The target is ribonuclease P protein component 4 from a Candidatus Woesearchaeota archaeon, a subunit of the enzyme that trims precursor tRNAs. The site spans two helices, the face of a small sheet and the neighboring loops, mixing charged side chains with hydrophobic ones. The binder is a 113-residue nanobody. All structures and binding effects described here come from computation rather than measurement.

Target sequence: MQIKGKRRHKRKPSKAVGNAKTLVSRLFSMADEANDRSLADRYVQIARKTAMKVKLKLDSCFKRRYCHNCHTYLRPSVNCRVRLRKNMVVYYCLDCKHFNRIGYKKKIQP

Starting nanobody: QVQLVESGGGLVQPGRSLRLSCAASGYDFNYNYVAWYRQAPGKQRELVASITGRGRTDYADSVKGRFTISRDNGKNTVYLQMNSLKPEDTAVYYCNVDLGYYWGQGTQVTVSS

Predicted starting complex, target first:
């Protein structure tokens, strides 16, 4: 049973899902490290396909790393501009001109 | 709870150096992307330097050759060494992780005669 309920049926991750989680995490780390932007974008594409194959929901920290319109890997000052607006961060993707809006957790000023 | 604390700011003369620190609790800096931003009065917050989990660094053009970002294993701390400071470097400096999701409170750097 695909669960949106509370404590109903506990579902164990399959080996394929566990392998996919590991691969996705590695791909995003490799995208961080890539000097070639097209290679970083390819790693994001592979990670998304891998997750879709096994119906793995990507963690929010990975979803924040790419543009949700064109799926390019976001690198501030390279292919996106970062702006703060009240309680959110706006990433303007320079590749496709899409505004990616992300809330942020903590705003502490004396 | 994730908490980032910047320190090391101050008032210095042009040409001098400062070393900023960003200490984290509830967030492991090892193998994670960390960035320093700065915001001068009346301006937007801009990226200054970043370091990836395996140590690749990037810098804004305005600070290349003068600023160095580094990470201290075991202290869960990221540093920004700022040399040859100029009045244009005057700003509040912020530590940031998770692509803008977590921010510290900032530390003031003032470069003035």
């Amino acid at each position: 049973m695909q669960i949106k309920g509370k404590r109903r049926h506990k579902r164990k991750p399959s080996k394929a899902v566990g392998n996919a989680k590991t691969l996705v995490s590695r791909l995003f780390s490799m995208a961080d490290e890539a000097n070639d932007r097209s290679l970083a974008d390819r790693y994001v594409q592979i990670a998304r396909k891998t997750a879709m194959k096994v119906k793995l929901k990507l963690d929010s920290c990975f979803k924040r790393r790419y543009c949700h319109n064109c799926h390019t890997y976001l690198r501030p000052s390279v292919n996106c501009r970062v702006r703060l607006r009240k309680n959110m961060v706006v990433y303007y993707c320079l590749d496709c001109k899409h505004f990616n809006r992300i809330g942020y957790k903590k705003k502490i000023q004396p | 709870q994730v908490q980032l604390v910047e320190s090391g700011g101050g008032l210095v003369q042009p040409g001098r150096s400062l070393r900023l620190s960003c200490a984290a609790s509830g967030y492991d800096f090892n193998y994670n992307y960390v960035a320093w931003y700065r915001q001068a009065p009346g301006k937007q917050r801009e990226l200054v330097a970043s370091i990836t989990g395996r140590g690749r660094t990037d810098y804004a053009d305005s600070v290349k050759g003068r600023f160095t970002i580094s990470r201290d294993n075991g202290k869960n701390t990221v540093y920004l060494q700022m040399n040859s400071l100029k009045p244009e470097d005057t700003a509040v400096y912020y530590c940031n992780v998770d692509l803008g999701y977590y921010w510290g409170q900032g530390t003031q750097v003032t470069v003035s005669s």

Numbering is sequential along each chain, not by an antibody scheme. Replaced residues always belong to the binder, and the partners they touch belong to the target. At the outset, CDR2 meets the target's Glu33, CDR3 lies across its Arg64, Tyr91 and residues 102 to 105, and the framework covers its Pro76 and Leu84. Each candidate is built on and compared with the template, meaning the best design so far.

The first candidate combines Thr52→Tyr in CDR2 with Tyr101→Ile in CDR3. Thr52 hydrogen-bonds to Glu33, and Tyr101 rests against Arg64 and the stretch from Ile102 to Lys105. The pair is predicted to be harmless, ranking about level with the template, which stays. Tyr52 leans on Asp32 and Arg65, while Ile101 keeps only Arg64 and Tyr104. A gain at one position could be masking a loss at the other.

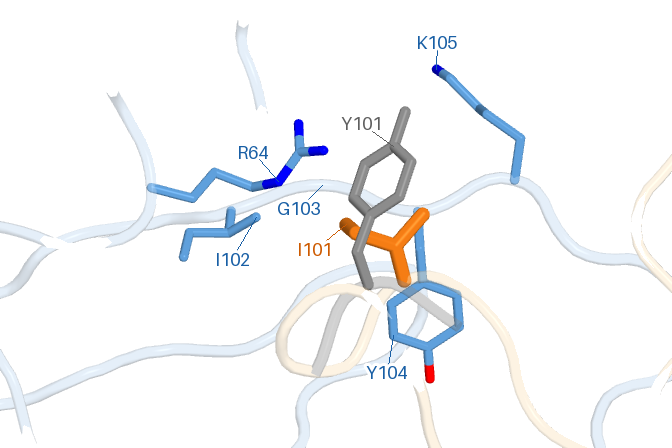
Tyr101→Ile beside target Arg64 and Ile102 to Lys105, with the old side chain gray, the new one orange and target residues blue. The close-ups each come from a single predicted structure, whose polar contacts are dashed; the text goes by what most predictions agree on, which may be fewer bonds.

Arg54→Asn and Arg56→Tyr both alter CDR2. Arg54 lies against Glu33 and bonds to it through its own backbone, while Arg56 bonds to the Glu33 backbone and sits near the like charge of Arg75. The candidate ranks lower. It has no reliable pose, so disruption of the hold on Glu33 is only a possible cause.

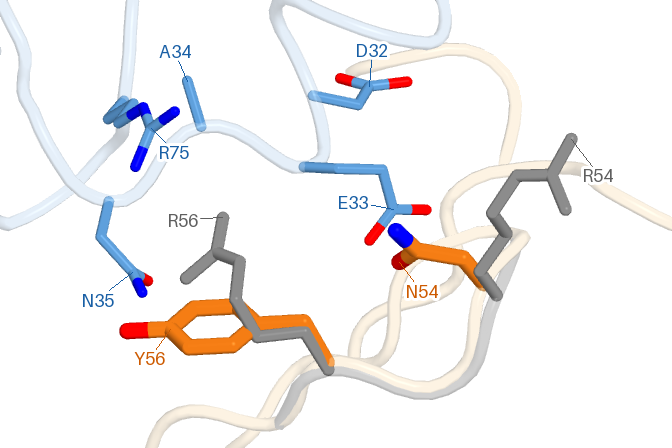
Arg54→Asn and Arg56→Tyr laid onto the template's pose, near target Asp32 to Asn35 and Arg75.

Thr52→Asn with Arg54→Tyr changes two residues that hydrogen-bond to Glu33. This is predicted to weaken binding. The model cannot place the nanobody with confidence, and neither replacement can be singled out.

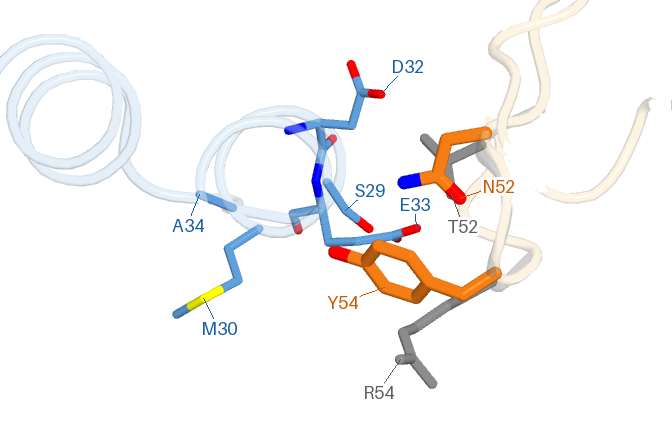
Thr52→Asn and Arg54→Tyr overlaid on the template's pose, with target Ser29, Met30 and Asp32 to Ala34.

Arg56→Glu, made alone, reverses the charge of the residue that sits near Arg75 and bonds to the Glu33 backbone. The replacement is predicted to be harmful, and no dependable pose emerges. Glutamate might complement Arg75, but it cannot donate a hydrogen bond to a backbone carbonyl, and the target's acidic Asp32 and Glu33 may repel it.

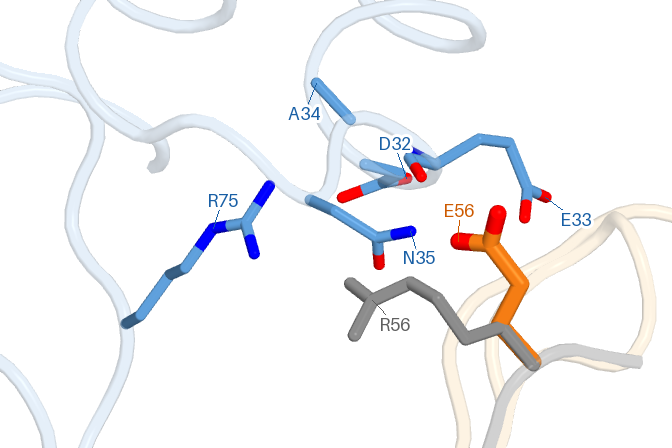
Arg56→Glu placed on the template's pose, among target Asp32 to Asn35 and Arg75.

In CDR3, Asp98→Gly is paired with Gly100→Pro. Asp98 touches Cys61 and forms a salt bridge with Arg64, whereas Gly100 only grazes Val89 and Tyr104. The candidate ranks lower and its placement is uncertain. Glycine cannot make the salt bridge and proline restricts the loop's backbone, so either could be responsible.

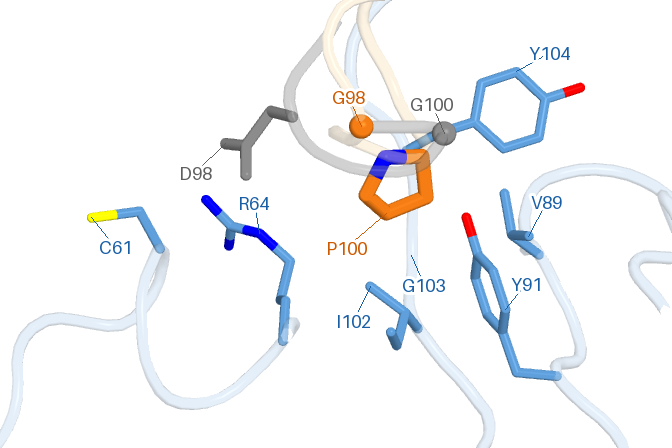
Asp98→Gly and Gly100→Pro laid onto the template's pose, near target Cys61, Arg64, Val89, Tyr91 and Tyr104.

The next candidate carries Tyr33→Phe in CDR1 and Arg56→Phe. Tyr33 brushes Asp32, Arg65 and Pro76, and Arg56 has its bond to the Glu33 backbone. The pair is predicted to diminish binding. There is no trustworthy pose to inspect, though phenylalanine, like glutamate, leaves position 56 without a side-chain hydrogen-bond donor.

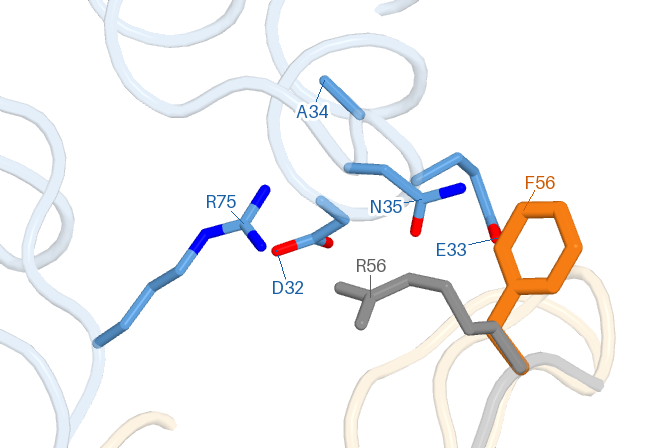
Arg56→Phe overlaid on the template's pose, beside target Asp32 to Asn35 and Arg75.

Thr52→Asn returns, now with Tyr101→Trp. The old residues supply a hydrogen bond to Glu33 and broad packing from Arg64 to the segment around Tyr104. The result ranks lower, without a settled pose. Both candidates containing Asn52 fall behind, so this says little about tryptophan itself.

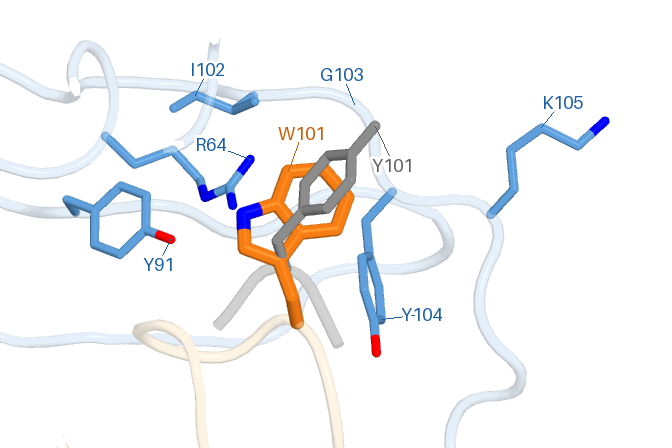
Tyr101→Trp with target Arg64, Tyr91 and Ile102 to Lys105.

Arg54→Gly comes with Leu99→Tyr in CDR3. Arg54 lies against Glu33, and Leu99 sits among Arg65, Pro76 and Tyr91, its backbone bonded to Tyr91. The pair is predicted to strengthen binding greatly, and it becomes the template. Tyr99 keeps the backbone bond, packs against Arg64, Arg65, Leu74 and Tyr91, and adds a hydrogen bond to the Leu74 backbone. Gly54 bonds through its backbone to Asp32, and the binder's Tyr37 gains Leu84. A ring that fills the pocket and anchors its hydroxyl is a plausible explanation, although Gly54 may share the credit.

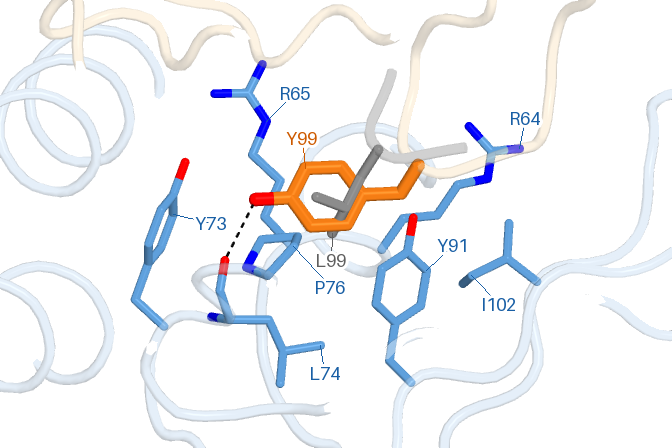
Leu99→Tyr among target Arg64, Arg65, Tyr73, Leu74, Pro76, Tyr91 and Ile102.

Tyr101→Ser is made alone on this template, where Tyr101 packs against Arg64, Tyr104 and Lys105 and shares a backbone-to-backbone hydrogen bond with Lys105. The candidate ranks far lower and has no convincing pose. The ring's packing probably helps hold CDR3 in place, something a small polar side chain cannot supply.

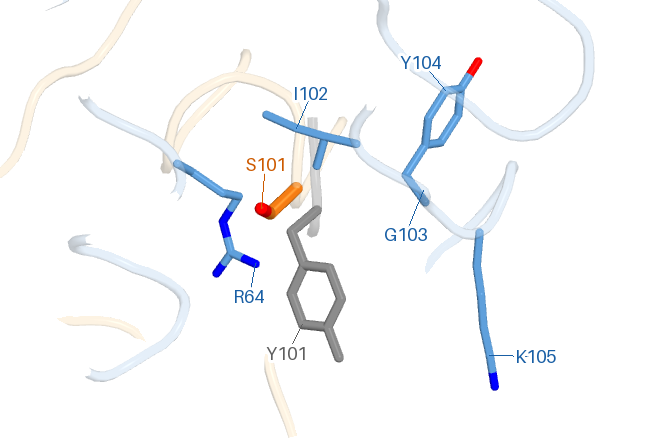
Tyr101→Ser next to target Arg64 and Ile102 to Lys105.

Asp98→Glu and Tyr101→His change two residues that meet Arg64: the aspartate forms the salt bridge and also touches Cys61, and the tyrosine spans across to Lys105. Together they are predicted to weaken binding sharply. Glu98 keeps the salt bridge, and His101 still touches Arg64 and Tyr104, but the pose shifts. Position 101 loses Lys105 and Tyr99 loses its bond to Leu74, suggesting that preserving charge and a ring is not enough when the geometry changes.

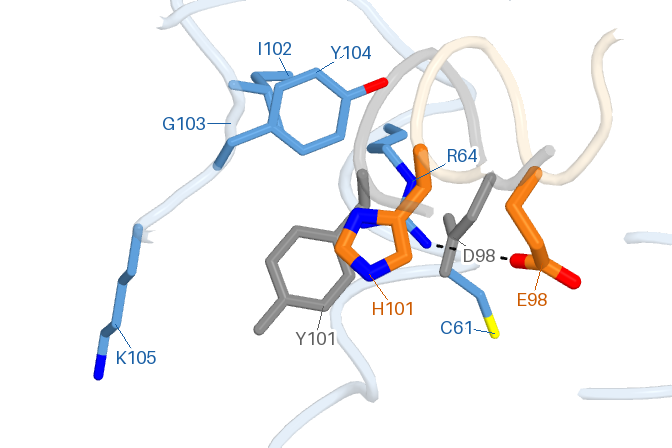
Asp98→Glu and Tyr101→His near target Cys61, Arg64 and Ile102 to Lys105.

Asp98→Asn and Tyr101→Gln put amides in place of the same salt-bridging acid and the same ring against Arg64, Tyr104 and Lys105. The candidate ranks far lower. Asn98 still touches Cys61 and Arg64 but has no charge to pair, and Gln101 retains only Arg64. Either loss could account for the drop.

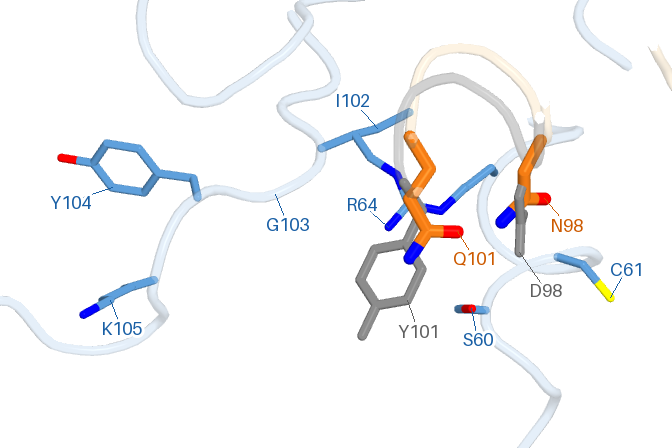
Asp98→Asn and Tyr101→Gln with target Ser60, Cys61, Arg64 and Ile102 to Lys105.

Tyr31→Lys in CDR1 accompanies Tyr101→Thr. Tyr31 only skims Ser29, Asp32, Glu33 and Arg65, while Tyr101 has its packing and its backbone bond to Lys105. The pair is predicted to be very harmful. Lys31 hardly reaches Arg65, and Thr101 touches and hydrogen-bonds to Arg64 but gives up Tyr104 and Lys105. The new bond seems a poor exchange for the ring, though the added positive charge near Arg65 may also count.

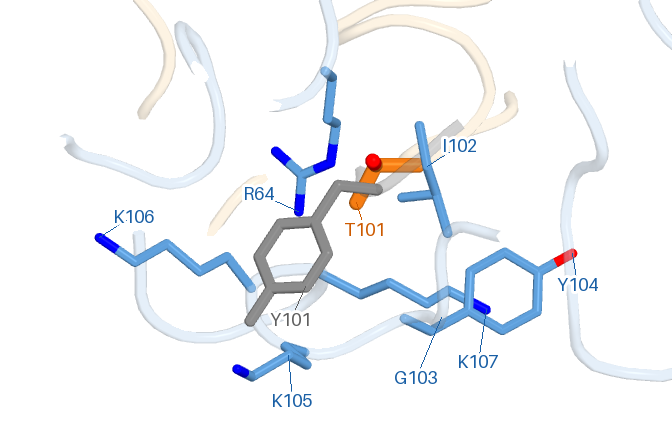
Tyr101→Thr beside target Arg64 and Ile102 to Lys107.

Tyr99→Asp and Tyr101→Asp exchange two CDR3 rings for acids, one in the pocket by Leu74 and Tyr91, the other against Arg64 and Lys105. This is predicted to diminish binding severely. The nanobody adopts a different pose in which neither aspartate keeps a steady contact. Although the site is rich in basic residues, opposite charge apparently cannot substitute for shape and packing.

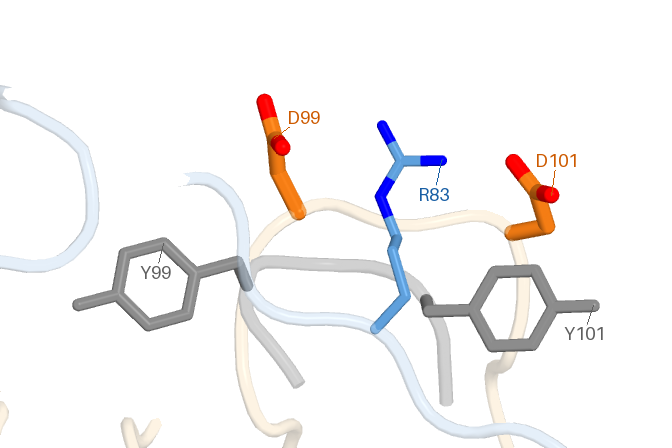
Tyr99→Asp and Tyr101→Asp, with the old binder laid onto the new pose and target Arg83 drawn.

Asp58→Ile in CDR2 is combined with Tyr101→Arg. Asp58 hydrogen-bonds to Ser77, and Tyr101 lies against Arg64, Tyr104 and Lys105. The candidate ranks far lower. Ile58 makes only glancing contact with Val78. Arg101 keeps the backbone bond to Lys105 and touches Arg64, but brings its positive charge close to both. Repulsion and the lost Ser77 bond are both plausible costs.

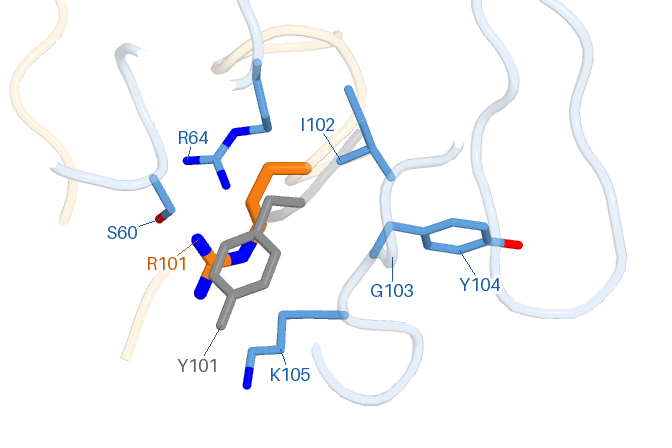
Tyr101→Arg near target Ser60, Arg64 and Ile102 to Lys105.

Tyr99→Leu restores the starting residue, alongside Gly100→Arg. Tyr99 fills its pocket and bonds to Leu74 and Tyr91, while Gly100 lightly touches Val89, Tyr91 and Ile102 to Tyr104. The pair is predicted to weaken binding greatly, and the pose is unresolved. Leucine cannot make the hydroxyl bond, and arginine may not fit where glycine sat, so this does not isolate the value of Tyr99.

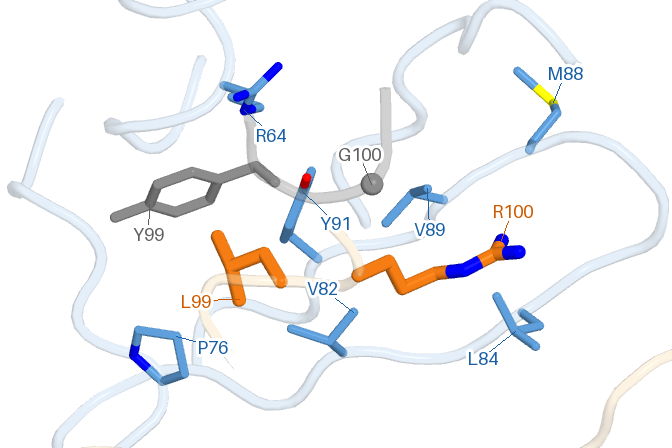
Tyr99→Leu and Gly100→Arg among target Arg64, Pro76, Val82, Leu84, Met88, Val89 and Tyr91.

Thr52→Tyr is now made alone, on a template where Thr52 scarcely touches Asp32. It is predicted to boost binding and is carried forward. Tyr52 packs against Arg75 and Pro76, different partners from those it had in the first candidate. Nearby, the binder's Asp58 gains a salt bridge with Arg75 and contact with Val78, and its Leu47 meets Pro76. The ring probably bridges a gap that threonine leaves open, settling CDR2 against this loop.

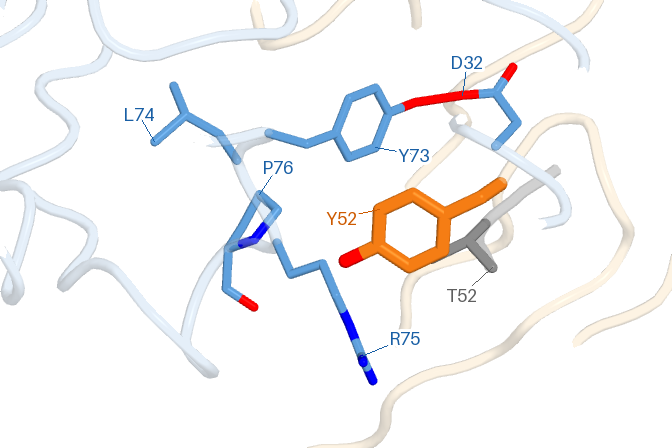
Thr52→Tyr beside target Asp32 and Tyr73 to Pro76.

Tyr101→Gly removes the side chain that packs against Arg64, Tyr104 and Lys105. The candidate ranks lower. Gly101 merely brushes Gly103, Tyr104 and Lys105, and the backbone bond to Lys105 is gone, which suggests that the ring helps position the main chain. The penalty is milder than with serine, but the templates differ, and the contacts do not explain the gap.

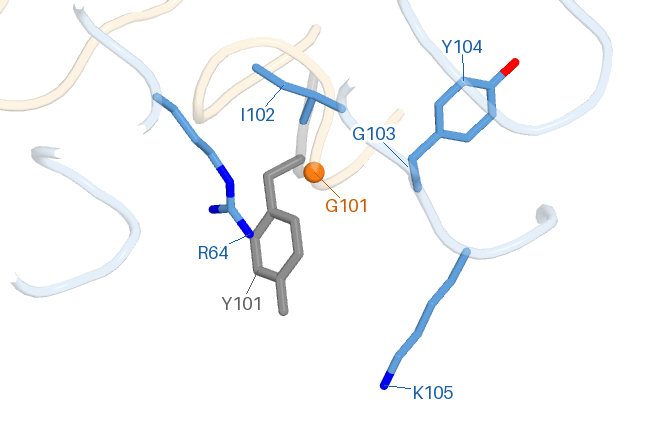
Tyr101→Gly with target Arg64 and Ile102 to Lys105.

Asn32→Ile in CDR1 is paired with Arg56→Asn. The binder's Asn32 only grazes Arg65, and Arg56 now sits near the like charge of Arg75 without its original hydrogen bond. The pair is predicted to be helpful and becomes the template. Ile32 remains peripheral, while Asn56 hydrogen-bonds to the backbones of the target's Asp32 and Ala34, and the binder's Trp103 gains Val89. Asn56 is the likelier contributor, though it is not tested alone. It removes the repulsion while offering a donor that glutamate and phenylalanine lack.

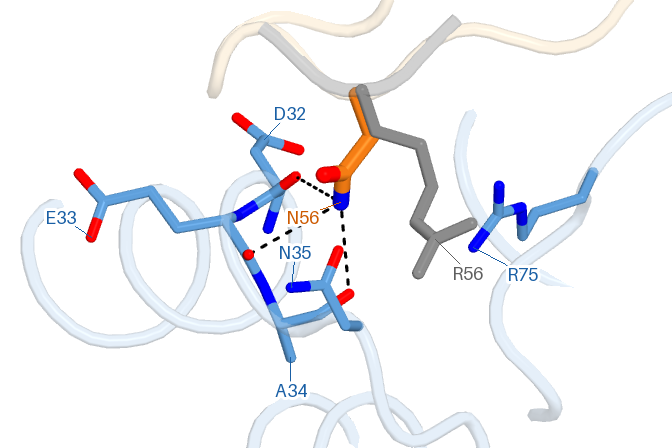
Arg56→Asn near target Asp32 to Asn35 and Arg75.

Asn56→Tyr comes with Tyr101→Ser. Asn56 holds the Asp32 and Ala34 backbones, and Tyr101 packs against Arg64 and Lys105 and bonds to the Lys105 backbone. The candidate ranks far lower. Tyr56 lies against Asn35 and Arg75 and hydrogen-bonds to the latter, giving up the backbone bonds, while Ser101 has only a hydrogen bond to Arg64. Ser101 alone was very costly earlier, so the share due to Tyr56 is unclear.

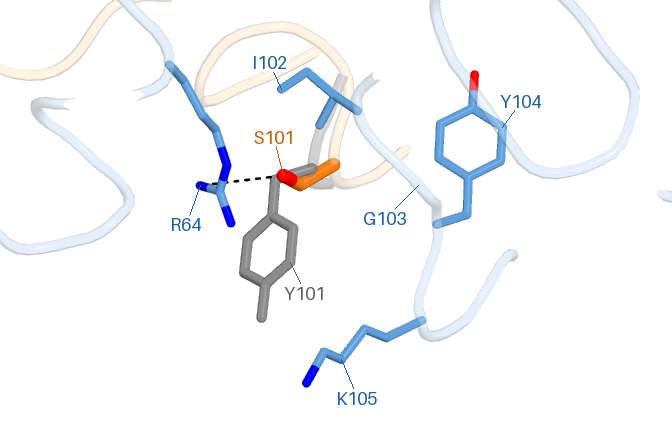
Tyr101→Ser beside target Arg64 and Ile102 to Lys105.

The best design overall carries Asn32→Ile, Thr52→Tyr, Arg54→Gly, Arg56→Asn and Leu99→Tyr. It ranks far higher than the starting nanobody, and its interface is modelled with confidence.

Final nanobody: QVQLVESGGGLVQPGRSLRLSCAASGYDFNYIYVAWYRQAPGKQRELVASIYGGGNTDYADSVKGRFTISRDNGKNTVYLQMNSLKPEDTAVYYCNVDYGYYWGQGTQVTVSS

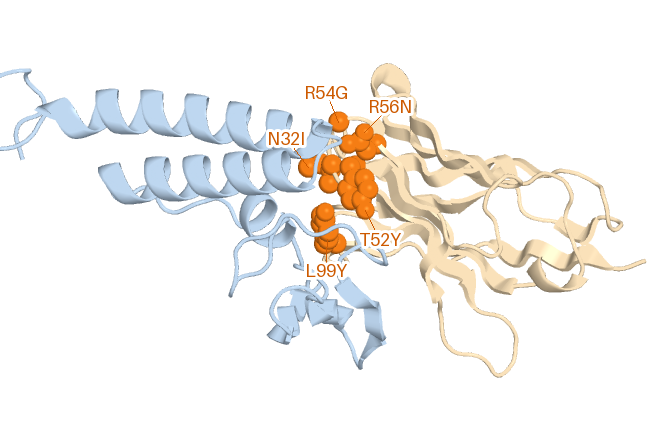
The whole final complex, with the target pale blue, the binder pale orange and the side chains that differ from the start as orange spheres.

The predictions favor a CDR3 built around two tyrosines and an acid. Tyr99 fills the pocket formed by the target's Arg64, Arg65, Leu74, Pro76 and Tyr91 and bonds to the Leu74 backbone. Tyr101 packs against Arg64 and Lys105, and Asp98 pairs with Arg64. In CDR2, they favor a ring at 52 against the target's Tyr73, Arg75 and Pro76, a small neutral donor at 56 for the Asp32 and Ala34 backbones, and an acid at 58 for Arg75. Gly54 and Ile32 are retained without separate evidence of benefit. The framework's Tyr37, Arg45, Leu47 and Trp103 cover hydrophobic target residues, including Pro76, Val82, Leu84 and Val89, but go untested.

The clearest things to avoid, according to the predictions, are serine or glycine at 101 and glutamate at 56. With less certainty, because the replacements come in pairs, they also disfavor other polar or charged residues at 101, aromatic rings at 56, changes to Asp98, and proline or arginine in place of Gly100.